# Designing a nanobody against a four helix bundle protein

The target is a four helix bundle protein from Bdellovibrionales, or possibly one domain of it.

Target sequence: MIEKFDAFVLAKEFYDKSKYLKLPPFLKDQLLRASSSIALNLAEGSGKRTLEDQRRFYSIAFGSLRECQAILMLENINDPNLIKMADRLGAMLFKLSRSKTEKTDRKQ

Starting nanobody: QVQLQESGGGLVQAGGSLRLSCVASGRGFEERLFVWFRQAPGKERKFVAAIHETSTFYAESVKGRFTISRDNAKNTVHLQMNSLKPEDTAVYYCHSMRRGSDVAYWGKGTQVTVSS

In silico complex, binder last:
Amino acid sequence: MIEKFDAFVLAKEFYDKSKYLKLPPFLKDQLLRASSSIALNLAEGSGKRTLEDQRRFYSIAFGSLRECQAILMLENINDPNLIKMADRLGAMLFKLSRSKTEKTDRKQ
Amino acid sequence: QVQLQESGGGLVQAGGSLRLSCVASGRGFEERLFVWFRQAPGKERKFVAAIHETSTFYAESVKGRFTISRDNAKNTVHLQMNSLKPEDTAVYYCHSMRRGSDVAYWGKGTQVTVSS
């Protein structure tokens, strides 16, 4: 089972590594906004009452990850660790966005 | 078992400041993800800010005005709210998660009311 916490930590790490990339300032700004959006939407989804609402935010996070991957491709960024992080994060976000059985908030 | 207790809410005039606190009991404070949410009357609960270790994240509507921080010695997370607006009026909730647990914990909330 993929946990919301693990996805958030990986999104945080991806964002942190994105800060050190050498990119034209415009694309650097776009990458940092898109990569932070992954973590923000994971955090937002974690607080939603229904599974359907949670999945909506996880789908937005997945879209933000795809934007990050597109920027990396446009700038020919070939850092294998960063690419692996993006692939791993994408797999987690895809599963979270389609989860049927998450039962995490029973103590509200 | 983790318990979360929010405090620091109240009535304040627009432009003023408040400092919210969330005291967490239990083990693993330093490793936990903490998130502030707020819920205005008749509205959905909305993300405000998050902190994990030294990394912080903010909703666009509060960026530059609110600062989330943590005090590991006191097992406390803070939300410093400056330049408050009537639209910030809500019950503010502390939320926490950790590795290896499906259980998410919520505080009871603290009311923030911003008058014009």

The target site joins a hydrophobic helical patch (Phe5, Phe8, Val9, Ala39, Leu40) with charged neighbours such as Lys4, Asp6, Lys12 and Lys48. Numbering runs sequentially along each chain, without an antibody scheme. All structures and binding effects here are computed, not measured. Each design modifies the current lead, initially the starting nanobody.

## CDR2 and CDR3 at the target's N-terminal end

Problem: What happens with Tyr58Glu and Asp102Tyr in the binder?

Solution: Predicted binding is reduced. Tyr58 grazes target Leu40, and Asp102 rests against target Met1 and Thr104. The variant cannot be placed reliably, so the cause is unclear, and the lead stays.

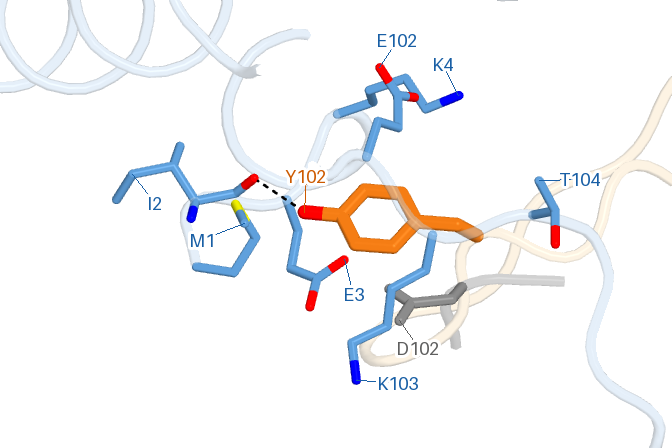
Asp102Tyr near target Met1 and Thr104, with the old side chain gray, the new one orange and target residues blue. Dashes in these pictures mark polar contacts in a single prediction; some don't hold up in repeat predictions, and the text doesn't count them.

Problem: How do His52Arg and Glu53Gly in CDR2 fare?

Solution: They bring a large predicted loss. His52 contacts target Phe5 and Val9 and hydrogen-bonds to target Lys12, with which Glu53 forms a salt bridge. No dependable pose emerges, but removing an acid and adding a positive charge beside a lysine is plausibly unfavorable.

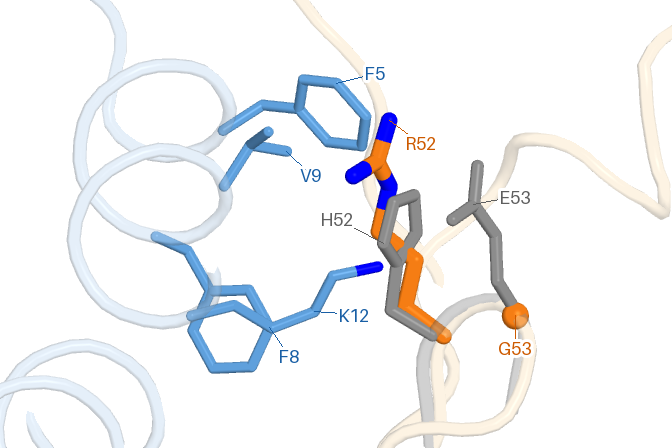
His52Arg and Glu53Gly, laid onto the earlier pose, beside target Phe5, Val9 and Lys12.

Problem: What about His52Trp with Phe57Ile?

Solution: Predicted binding is improved, and this becomes the current lead. Trp52 gives up the hydrogen bond but spreads across target Phe5, Phe8, Val9 and Lys12. Ile57 keeps target Phe8, Ala39 and Leu40 while losing Lys12, and binder Met97 gains target Phe5. The broad indole ring probably suits this hydrophobic patch, though neither replacement is tested alone.

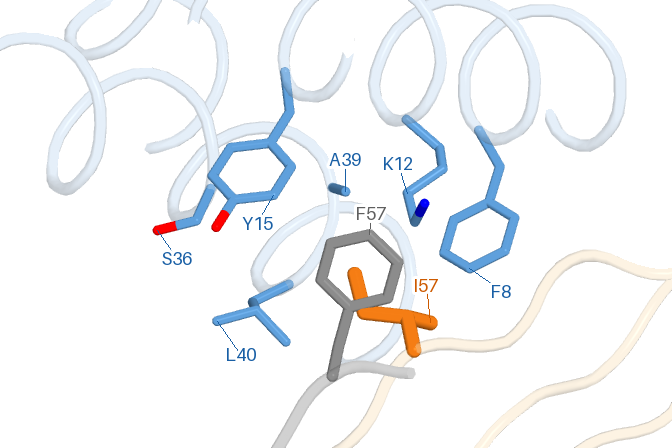
Phe57Ile among target Phe8, Lys12, Ala39 and Leu40.

Problem: What follows from His95Ser and Val103His in CDR3?

Solution: The predicted effect is positive, and both are carried forward. His95 only brushes target Ser46, while Ser95 and both residues at 103 lack any stable target contact. The contacts do not explain the gain.

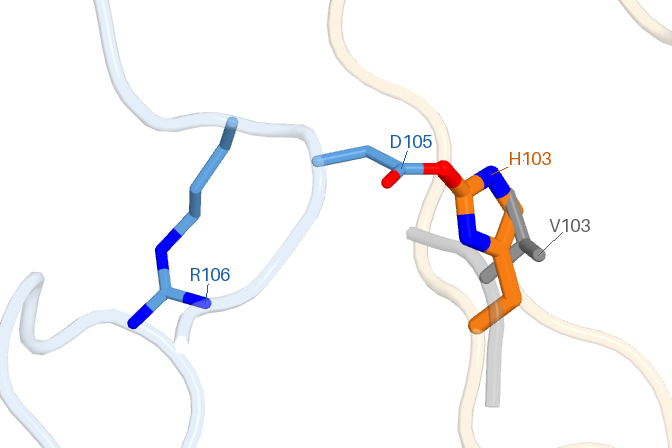
Val103His with target Asp105 and Arg106.

Problem: How does a design with Trp52His and His103Val compare?

Solution: It is less likely to bind, by the model, and is set aside. His52 retains target Phe5 and Val9 but lacks tryptophan's packing against Phe8 and Lys12. That smaller footprint is a likely cause, although position 103, still without a lasting contact, may contribute.

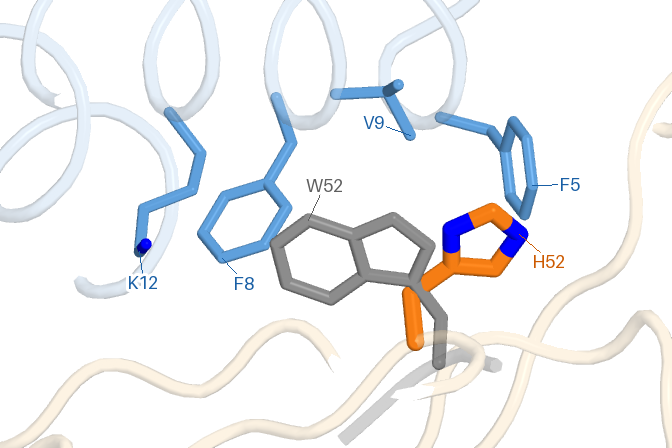
Trp52His facing target Phe5, Phe8, Val9 and Lys12.

## Around target Phe5 and Phe8

Problem: What do Leu33Phe, Tyr58Trp and Asp102Asn do together?

Solution: They give a predicted loss, so the lead stands. Position 33 in CDR1 still meets target Phe5 and Phe8, and position 58 still grazes target Leu40. Asn102 trades target Met1 for packing against Lys4 and hydrogen bonds to the Ile2 and Lys4 backbone, while binder Met97 loses target Phe5. New hydrogen bonds evidently do not guarantee a better design.

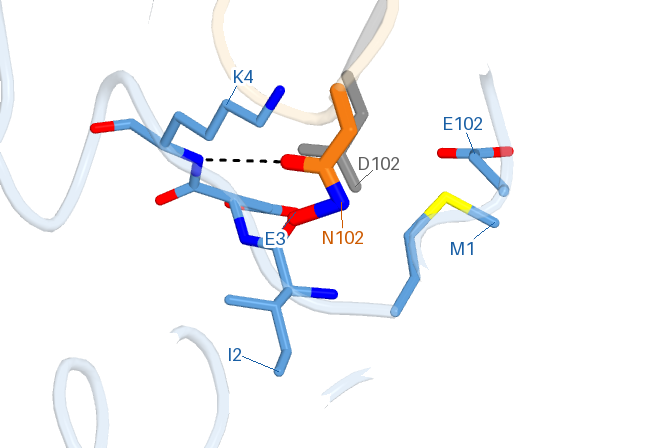
Asp102Asn beside target Met1, Ile2 and Lys4.

Problem: What is the effect of Leu33Glu with Trp52Tyr?

Solution: The predicted effect is strongly negative. In the current lead, Leu33 and Trp52 both cover target Phe5 and Phe8. The variant's pose is uncertain, but a carboxylate would be costly to bury against those rings, and tyrosine offers less surface than tryptophan.

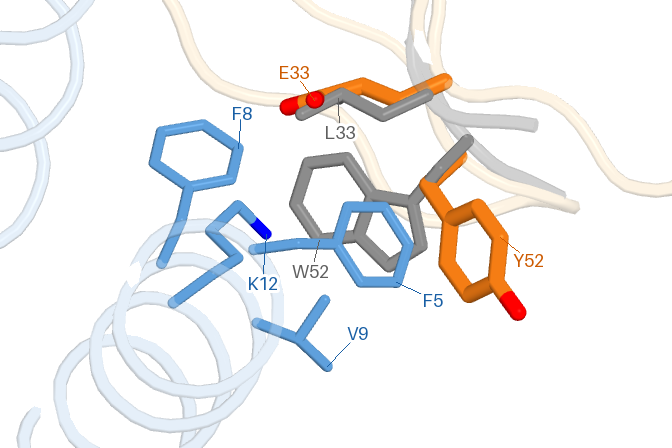
Trp52Tyr and Leu33Glu near target Phe5 and Phe8.

Problem: And Glu31Leu with Trp52Asp?

Solution: Predicted binding falls sharply, with no trustworthy pose. Glu31 in CDR1 only skims target Phe5, so suspicion falls mainly on position 52, where a small acid replaces a large ring on hydrophobic surface.

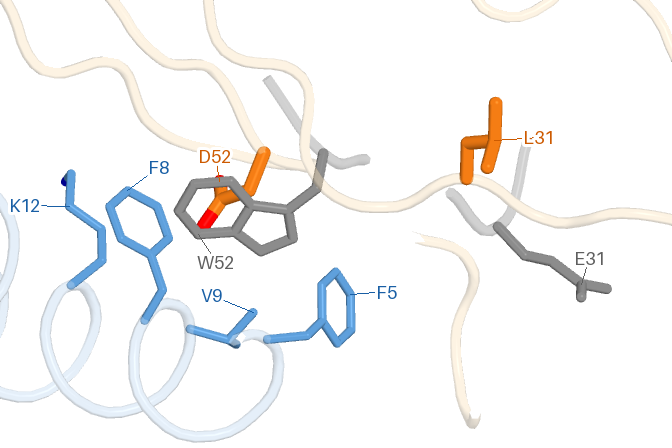
Trp52Asp and Glu31Leu with target Phe5, Phe8, Val9 and Lys12.

Problem: How do Ile57Tyr and Arg98Asn fare?

Solution: The design is much less likely to bind, by the model. In the current lead, Ile57 lies against target Phe8 and Lys12, while Arg98 hardly reaches target Phe5. Tyrosine might crowd binder Trp52, or Asn98 might reshape CDR3, but no reliable pose is available to decide.

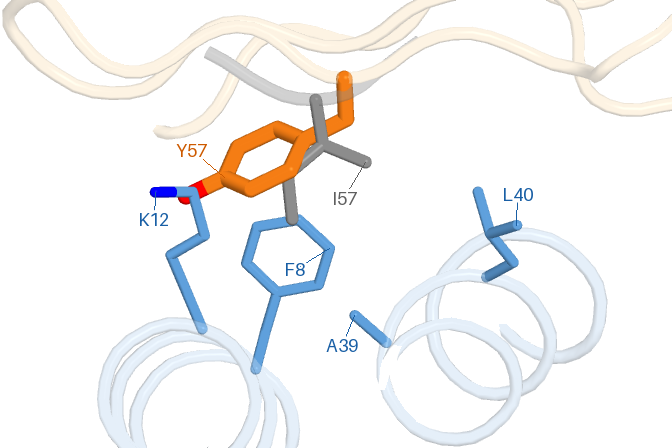
Ile57Tyr near target Phe8, Lys12 and Leu40.

Problem: What comes of Ala50Met and Asp102Arg?

Solution: A large predicted loss results. Met50 contacts target Phe8 as alanine does, but binder Trp52 loses target Phe8 and Lys12, and binder Ile57 also loses Phe8. Arg102 exchanges packing against target Met1 for glancing contacts with Met1, Glu3, Lys103 and Thr104. The longer methionine may push its neighbours off the patch.

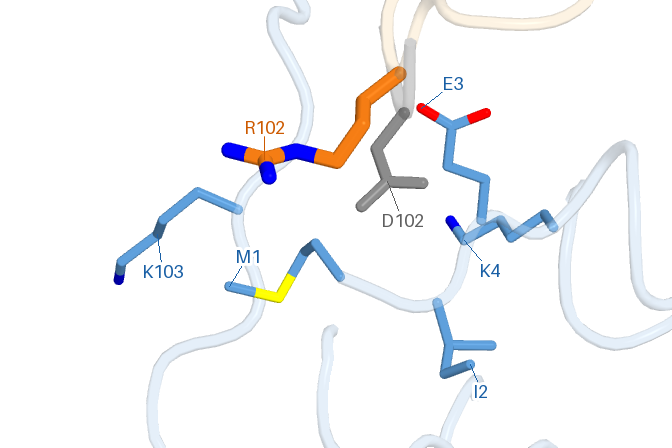
Asp102Arg beside target Met1, Glu3 and Lys103.

Problem: What happens with Glu31Trp, Trp52Phe and Gly100Leu?

Solution: Predicted binding is greatly reduced. Trp31, like glutamate, merely brushes target Phe5. Phe52 holds target Phe5 and Val9 but loses Phe8 and Lys12, and Leu100 lacks glycine's backbone hydrogen bond to target Glu3. Either loss could matter, and the lead is kept.

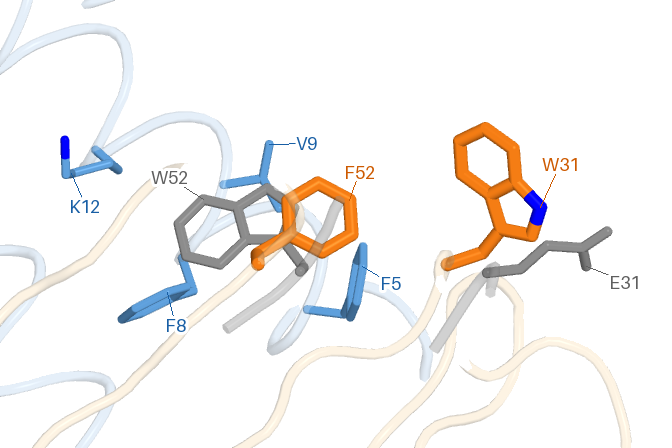
Trp52Phe and Glu31Trp facing target Phe5, Phe8, Val9 and Lys12.

## The charged rim and the Leu40 side of the target

Problem: How does Tyr58Phe with Arg99Ile compare?

Solution: The predicted effect is strongly negative. Position 58 keeps its light touch on target Leu40. Ile99 still lies against target Phe5 but cannot form arginine's salt bridge to target Asp6, which is the likeliest explanation.

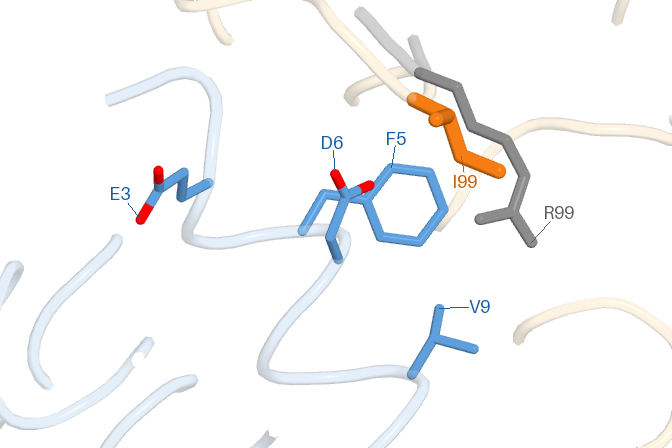
Arg99Ile near target Phe5 and Asp6.

Problem: What if Arg99Ile is paired with Ser101Gln?

Solution: Again there is a large predicted loss, this time without a dependable pose. Ser101 only grazes target Glu3, so the shared removal of Arg99 points toward its salt bridge.

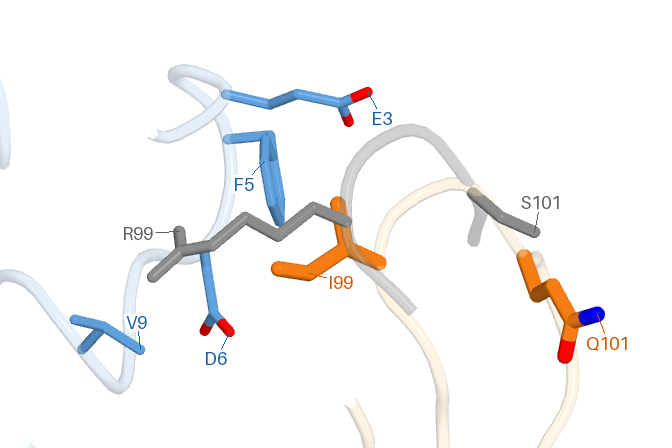
Arg99Ile and Ser101Gln with target Glu3, Phe5 and Asp6.

Problem: What do Ile57Leu and Ala59Val do?

Solution: Predicted binding is essentially unchanged, and neither is adopted. Leu57 keeps target Phe8 and swaps Lys12 for Ala39 and Leu40, while position 59 skims target Leu40 either way. This edge appears to tolerate modest aliphatic replacements.

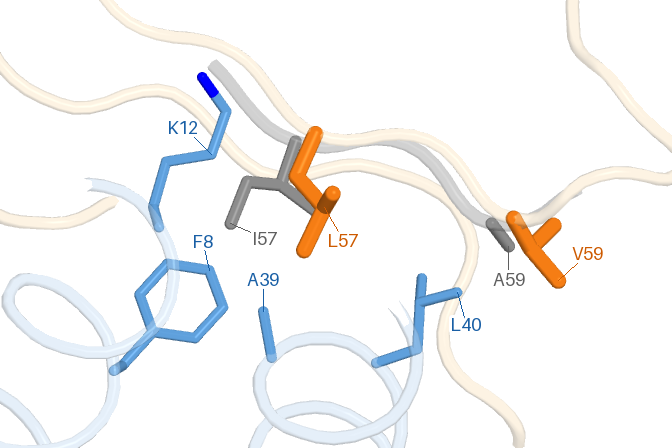
Ile57Leu and Ala59Val beside target Phe8, Ala39 and Leu40.

Problem: How do Ser95His, Met97Phe and Ala104Asp in CDR3 fare?

Solution: They yield a predicted gain and become the current lead. Phe97 keeps methionine's contacts with target Lys4 and Phe5 and adds Phe8, which binder Ala50 no longer contacts. Asp104 forms a salt bridge with target Lys4, where alanine has no steady partner, and the restored His95 brushes target Lys4 and Ser46. Aromatic packing and charge pairing may both help, but their shares cannot be separated.

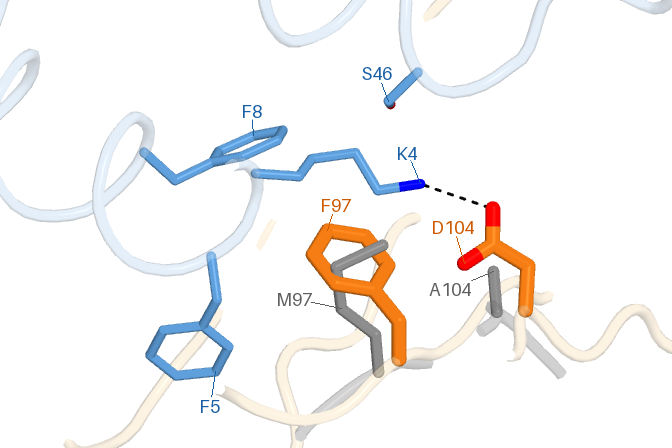
Met97Phe and Ala104Asp near target Lys4, Phe5 and Phe8.

Problem: What is the effect of Tyr58Trp with Arg99Tyr?

Solution: Predicted binding drops steeply. Tyr58 is marginal at target Leu40, whereas Arg99 lies against target Phe5 and pairs with Asp6. The new pose is unresolved, but tyrosine cannot supply that positive charge.

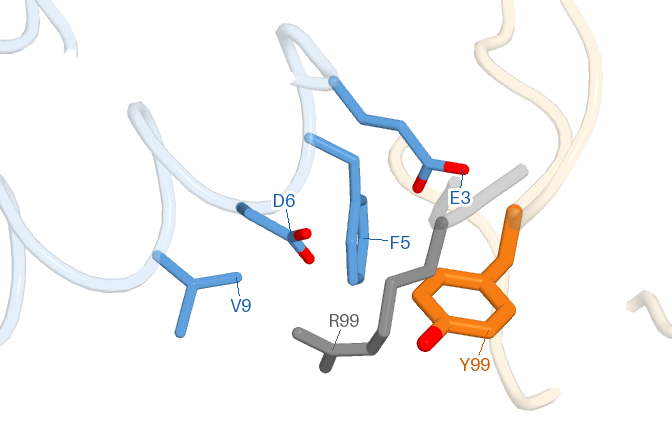
Arg99Tyr beside target Phe5 and Asp6.

Problem: What about Arg98Ser with Arg99Phe?

Solution: This design is far less likely to bind, by the model, and the lead stays. It cannot be placed with confidence. Arg98 scarcely meets target Phe5, so losing the charge opposite target Asp6 is again the more plausible cause.

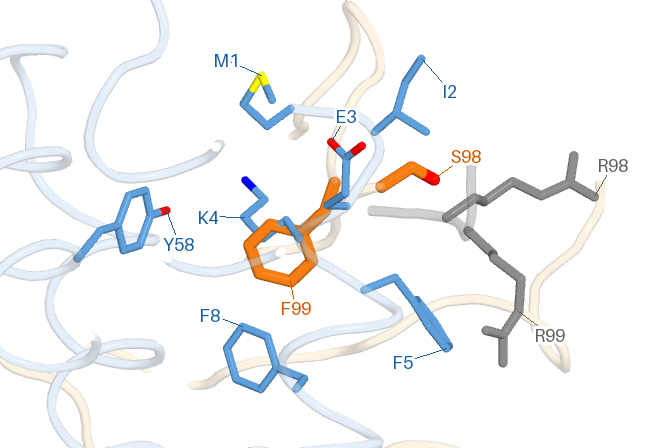
Arg99Phe and Arg98Ser, laid onto the earlier pose, with target Lys4, Phe5 and Phe8.

## The whole interface

The best design carries His52Trp, Phe57Ile, Met97Phe, Val103His and Ala104Asp. Its predicted binding is greatly improved over the start, and its interface is modelled with confidence.

Final nanobody: QVQLQESGGGLVQAGGSLRLSCVASGRGFEERLFVWFRQAPGKERKFVAAIWETSTIYAESVKGRFTISRDNAKNTVHLQMNSLKPEDTAVYYCHSFRRGSDHDYWGKGTQVTVSS

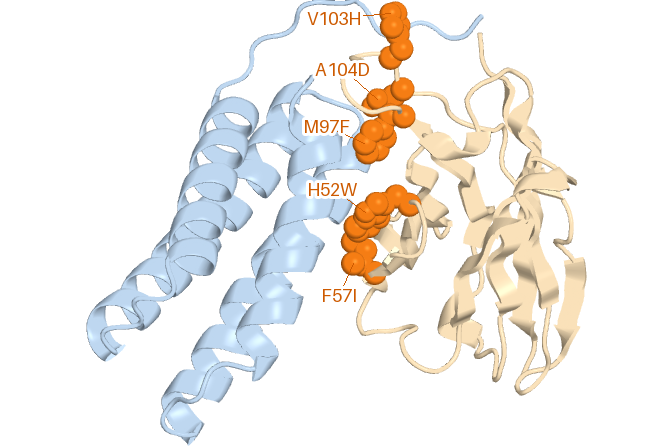
The final complex, with the target pale blue, the binder pale orange and side chains that differ from the start as orange spheres.

The predictions favor broad hydrophobic cover over target Phe5 and Phe8: leucine at binder position 33, tryptophan at 52, isoleucine or leucine at 57 and phenylalanine at 97. Around this they favor complementary charges, with Arg99 facing target Asp6 and Asp104 facing target Lys4. The unchanged framework adds modelled support, as binder Phe47 meets target Leu40, Ala43 and Glu44, and binder Glu44 pairs with target Lys48. His103 has no evident contact role.

Because replacements always come in combination, these preferences remain inferences. The predictions argue against smaller residues at 52, acids on the hydrophobic patch and uncharged replacements for Arg99, and more tentatively against extra bulk at 50 or tyrosine at 57.